Mutations in a nanobody modelled against an IPExxxVDY family protein

The target was an IPExxxVDY family protein from Bacteroidota, possibly a single domain of it: MSREKKITRHTIGTGEPQPFFFLGVVSAEPDYRLSVMINRHLGTDLRKCNEDITVAGPAGTQQFSRFSPENRAFSLVSNRSGVNVLLRKLKNIDYLLVPGGVQGKKEAEELAASLRLIPEITAVFIFDSRHNCDQNLSLLAL

The starting nanobody, numbered sequentially along its chain, was: QVQLVETGGGLVQPGGSLRLSCTASGFTVIDYLMTWYRQAPGKQRELVAVIAPLSDDTNYTDSVRGRFTISRDNTKNMVYLQMNSLKPEDTAVYYCNVYKSSSWGQGTQVTVSS

All structures and effects on binding were computed with a model, and none was measured.

The first design carried Tyr99→Phe in the nanobody's CDR3, where the tyrosine lay against target Val26. It ranked worse than the starting design, which remained the running best. The phenylalanine kept the Val26 contact and added packing and a backbone hydrogen bond with target Asn92, but binder Leu33 lost touch with Val26. Removing the hydroxyl may have rearranged this patch at a net cost.

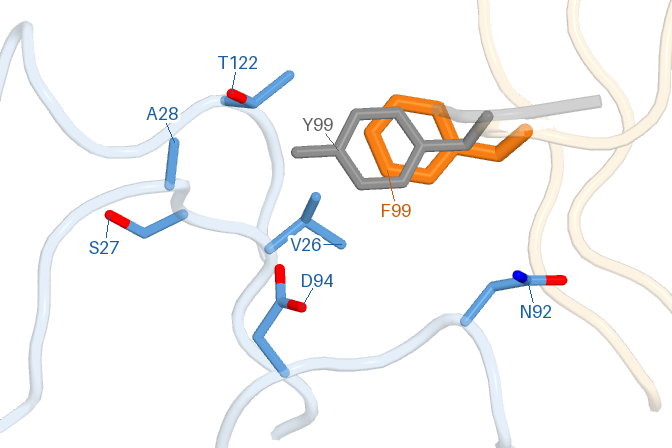
Tyr99→Phe near target Val26, Asn92 and Asp94, with the old side chain in gray, the new one in orange and target residues in blue. In every panel, a dashed line is a polar contact in that particular model; only those that persist from model to model count as bonds in the text.

Tyr99→His exchanged the same Val26 partner for a smaller, more polar ring. This design was a far poorer predicted binder than the start. The model could not place it reliably, so its contacts were unknown, although histidine would plausibly cover a nonpolar valine less well.

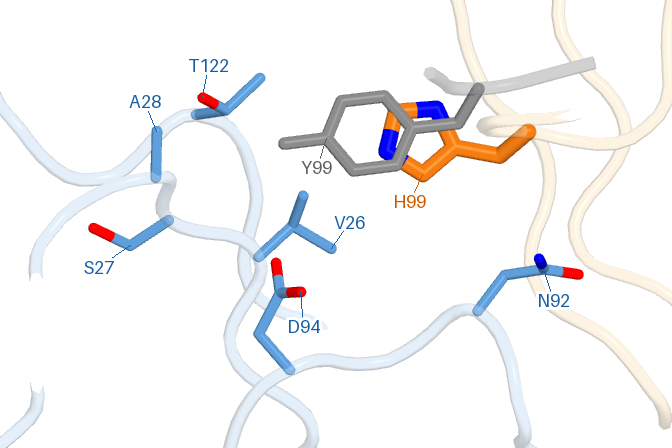
Tyr99→His with target Val26, Asn92 and Asp94.

Tyr32→Phe + Tyr99→Ser altered two binder tyrosines, one in CDR1 resting on target Lys91 and the other on Val26. The pair was predicted to be harmful and was not kept. No dependable binding arrangement emerged. Losing the ring beside Val26 was a possible cause, but the effects of the two mutations could not be separated.

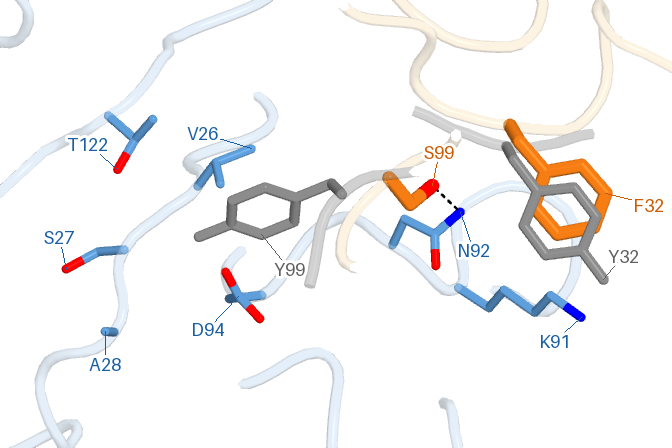
Tyr32→Phe + Tyr99→Ser with target Val26, Lys91 and Asn92.

Tyr99→Thr put a short, branched side chain in place of the ring that met target Val26. The design scored far below the start, and its position on the target was uncertain. Together with the histidine and serine designs, it suggested that small or polar residues served this site poorly.

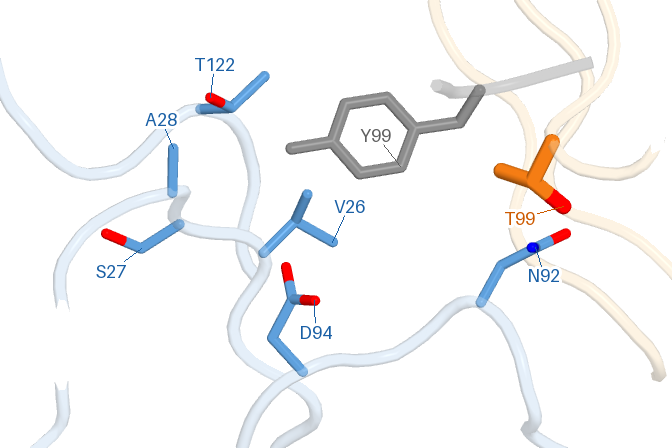
Tyr99→Thr, laid onto the earlier design's pose, with target Val26, Asn92 and Asp94.

Leu33→Tyr changed a CDR1 residue that touched target Val26, Asn92 and Phe125 and made a backbone hydrogen bond with Asn92. It was predicted to be strongly deleterious. No trustworthy complex was obtained, but a long, rigid tyrosine may have been too large for a space bounded by three target residues.

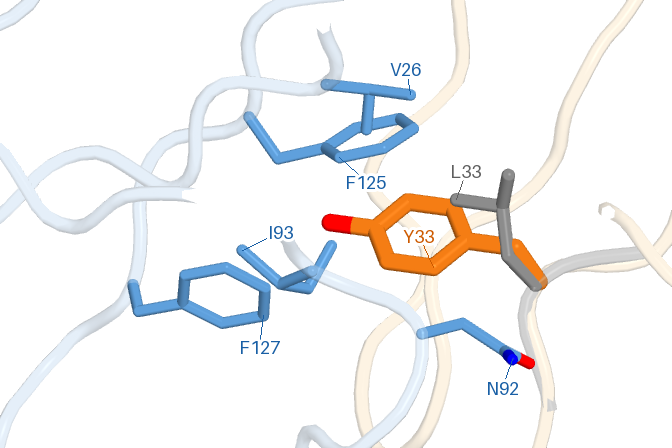
Leu33→Tyr, laid onto the earlier design's pose, with target Val26, Asn92 and Phe125.

In CDR2, Ala52→Leu enlarged a side chain that sat against target Phe125 and Phe127. The design ranked far worse than the start and could not be positioned with confidence. Although leucine generally suits aromatic neighbours, these rings probably left room for little more than a methyl group.

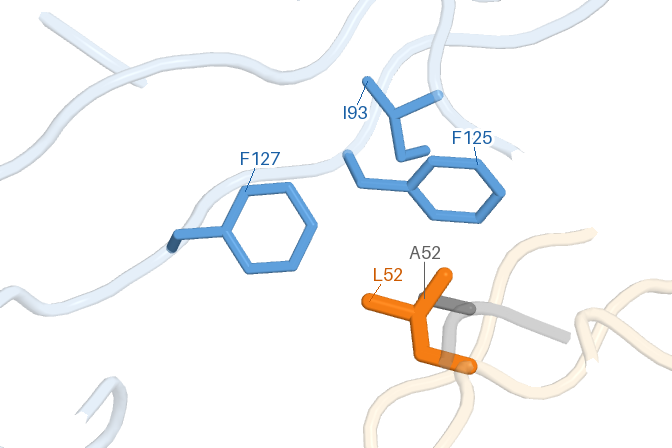
Ala52→Leu with target Ile93, Phe125 and Phe127.

Thr28→Asp + Ser55→Ile combined a CDR1 position that had no stable target contact with a CDR2 serine that only grazed target Phe127. This design was a better predicted binder and became the running best. Ile55 packed against Phe127, while Asp28 still had no steady partner. Elsewhere, binder Tyr99 gained a hydrogen bond to target Asp94, and binder Asn59 lost its bond to the backbone of target Val124. Nonpolar contact with the Phe127 ring offered a plausible explanation, though neither mutation was tested alone.

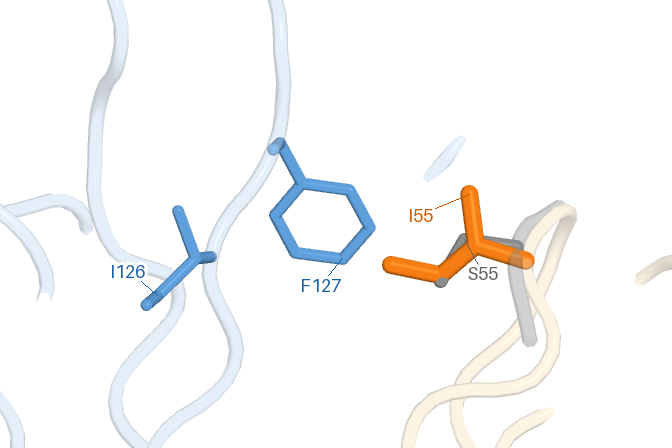
Ser55→Ile, one mutation of the pair, with target Ile126 and Phe127.

Tyr99→Phe was then made in this new background, where the tyrosine both touched target Val26 and hydrogen-bonded to Asp94. The mutation was predicted to be helpful and was carried forward. Phe99 gave up the Asp94 bond but contacted both Val26 and target Thr122, and binder Asn59 regained its hydrogen bond to the Val124 backbone. These gains may have outweighed the lost bond. Since the same mutation had ranked worse in the starting design, its value apparently depended on how the rest of the nanobody sat.

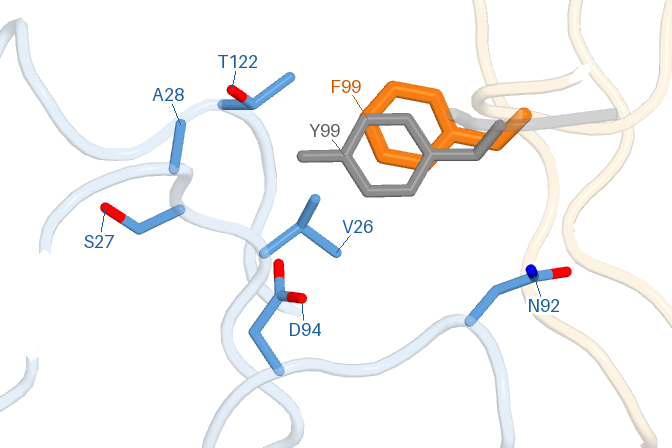
Tyr99→Phe with target Val26, Asp94 and Thr122.

Lys100→Arg modified the neighbouring CDR3 residue, which formed a salt bridge with target Asp94 while lying near the like charge of target Arg80. The design scored above the running best and replaced it. Arginine kept both the salt bridge and the proximity to Arg80, so the contacts did not explain the gain. Its broad guanidinium group may have paired with the carboxylate more favorably.

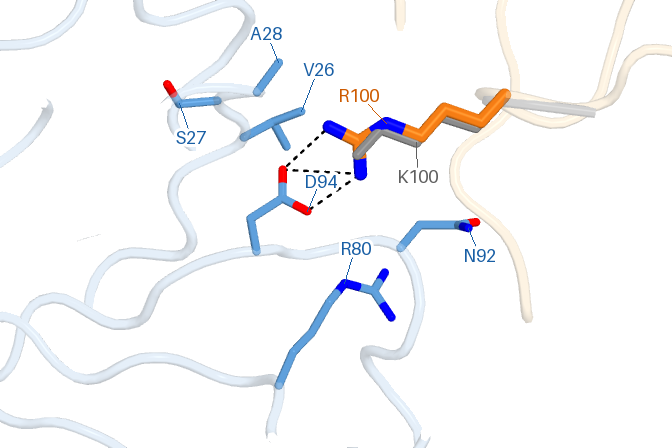
Lys100→Arg with target Arg80 and Asp94.

Ile55→Leu + Asp57→Glu made two conservative changes in CDR2. Ile55 had rested on target Phe127, while Asp57 by now formed a salt bridge with target Arg116, lay against Phe125 and hydrogen-bonded to the backbone of Ile126. The pair ranked far worse than the running best, and the model found no reliable placement. Glutamate's extra carbon could have pulled the carboxylate out of register, or leucine's different branching could have fitted Phe127 poorly.

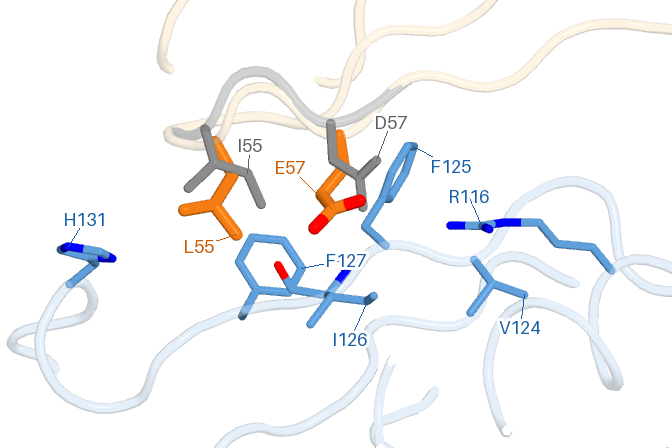
Ile55→Leu + Asp57→Glu, laid onto the earlier design's pose, with target Arg116, Phe125, Ile126 and Phe127.

Arg100→Val removed the binder charge that paired with target Asp94 and lay close to Arg80. The mutation was predicted to be very harmful, and the resulting complex was too uncertain to interpret. Valine cannot form the salt bridge available to lysine and arginine, which suggested that attraction to Asp94 mattered more than any repulsion from Arg80.

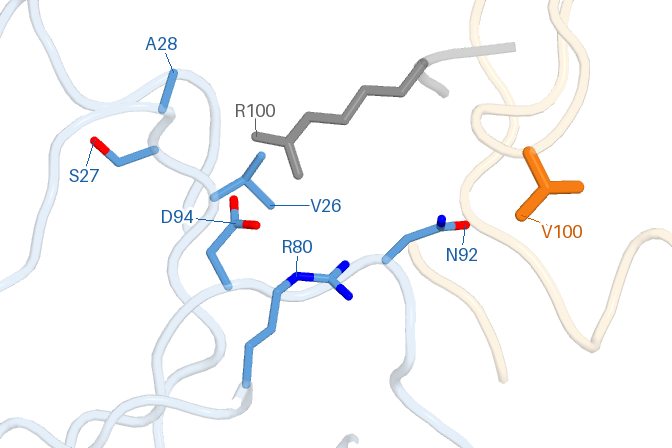
Arg100→Val, laid onto the earlier design's pose, with target Arg80 and Asp94.

Asp57→Ala + Asn59→Leu replaced two polar CDR2 residues along one target strand. Asp57 had engaged Arg116, Phe125 and the Ile126 backbone, and Asn59 had touched Ala123 and hydrogen-bonded to the Val124 backbone. The design scored far below the running best and lacked a credible docked position. Neither new side chain could form hydrogen bonds, so the strand's backbone groups probably lost their partners, though the share of each mutation was unknown.

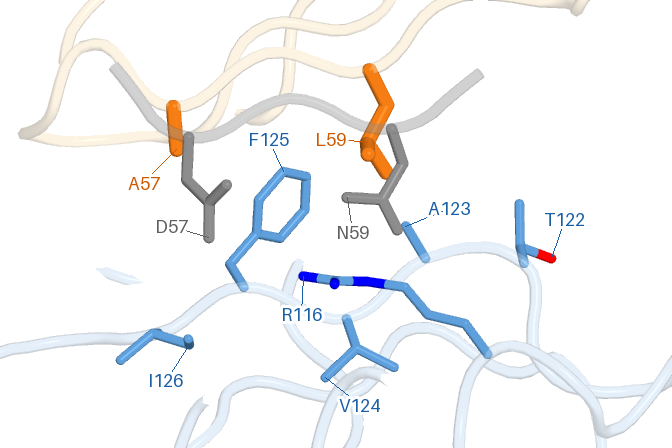
Asp57→Ala + Asn59→Leu with target Arg116, Ala123, Val124 and Ile126.

Leu54→Asp + Asn59→Ala changed a CDR2 leucine that lay against target Lys89 and Leu90, along with the asparagine that met Ala123 and the Val124 backbone. The result was a much poorer predicted binder. Asp54 only brushed target Lys89, His131 and Asn132, and Ala59 made marginal contact with Ala123 and Phe125. Binder Asp31 gained a salt bridge with Lys89 and binder Pro53 gained contact with Leu90, but these evidently did not compensate. The lost nonpolar packing, the lost hydrogen bond or both could have been responsible.

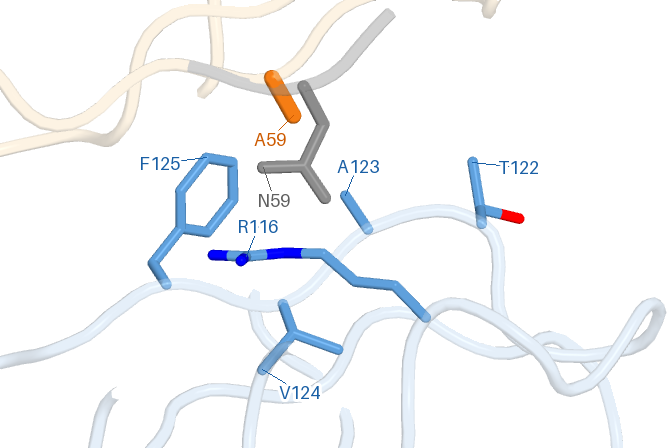
Asn59→Ala, one mutation of the pair, with target Ala123, Val124 and Phe125.

Asn59→Trp, made alone, put a large aromatic residue at the binder position that touched target Ala123 and bonded to the Val124 backbone. It ranked far worse than the running best. Trp59 contacted target Thr122, Ala123 and Phe125 and hydrogen-bonded to the Thr122 backbone, but the Val124 bond disappeared and binder Phe99 lost its contact with Thr122. The indole may have displaced its neighbour while doing asparagine's job poorly, so that touching more of the target brought no advantage.

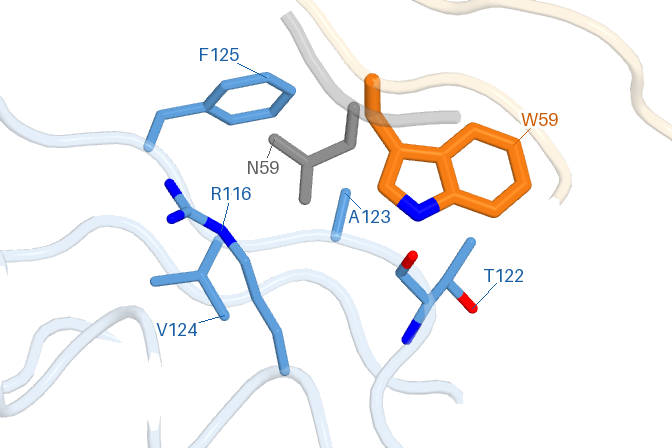
Asn59→Trp with target Thr122, Ala123, Val124 and Phe125.

Tyr32→Met substituted a flexible side chain for the CDR1 ring that rested on target Lys91. The mutation was predicted to be neutral, and the running best was retained. Met32 no longer lay against Lys91 and only skimmed target Asn92, suggesting that the Lys91 contact contributed little.

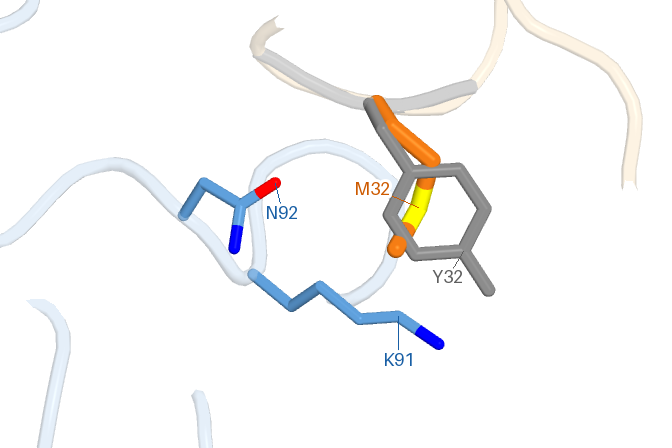
Tyr32→Met with target Lys91 and Asn92.

The best design overall carried Thr28→Asp + Ser55→Ile + Tyr99→Phe + Lys100→Arg. It ranked far better than the start, and its interface was predicted with confidence. Its sequence was: QVQLVETGGGLVQPGGSLRLSCTASGFDVIDYLMTWYRQAPGKQRELVAVIAPLIDDTNYTDSVRGRFTISRDNTKNMVYLQMNSLKPEDTAVYYCNVFRSSSWGQGTQVTVSS

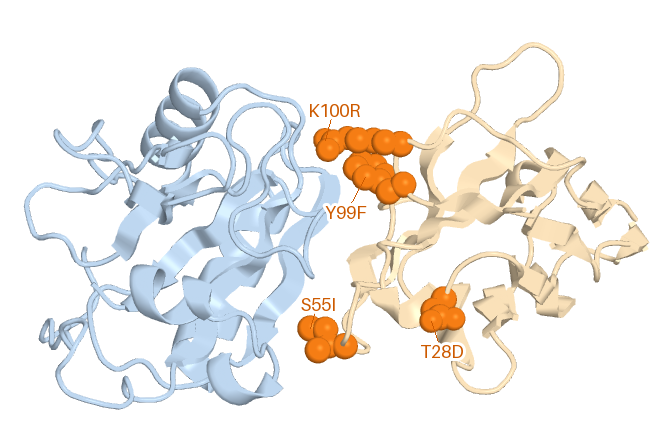
The whole final complex, with the target in pale blue, the binder in pale orange and the side chains that differ from the start as orange spheres.

Taken together, the predictions favored close nonpolar packing around the target strand bearing Phe125 and Phe127. Binder Leu33, Val50 and Ala52 met Phe125, Ile55 met Phe127, and Leu54 lay against Lys89 and Leu90 in a nearby loop. Size appeared to matter, since enlarging position 33 or 52 was strongly disfavored. The same strand seemed to call for short polar side chains at its backbone, with binder Asp57 bonding to Ile126 and pairing with Arg116, and binder Asn59 bonding to Val124. Every design that replaced either residue ranked far worse, although only Asn59→Trp was tested in isolation.

In CDR3, the predictions favored a six-membered aromatic ring at position 99 against target Val26, with phenylalanine preferred only once Asp28 and Ile55 were present. They also favored a positive charge at position 100 facing target Asp94, arginine more than lysine, despite the nearby Arg80. Position 32 tolerated methionine. The changes to avoid, on this computed evidence, were small or polar residues at 99, loss of the charge at 100, added bulk at 33, 52 or 59, and disturbance of the side chains that hydrogen-bonded to the target strand.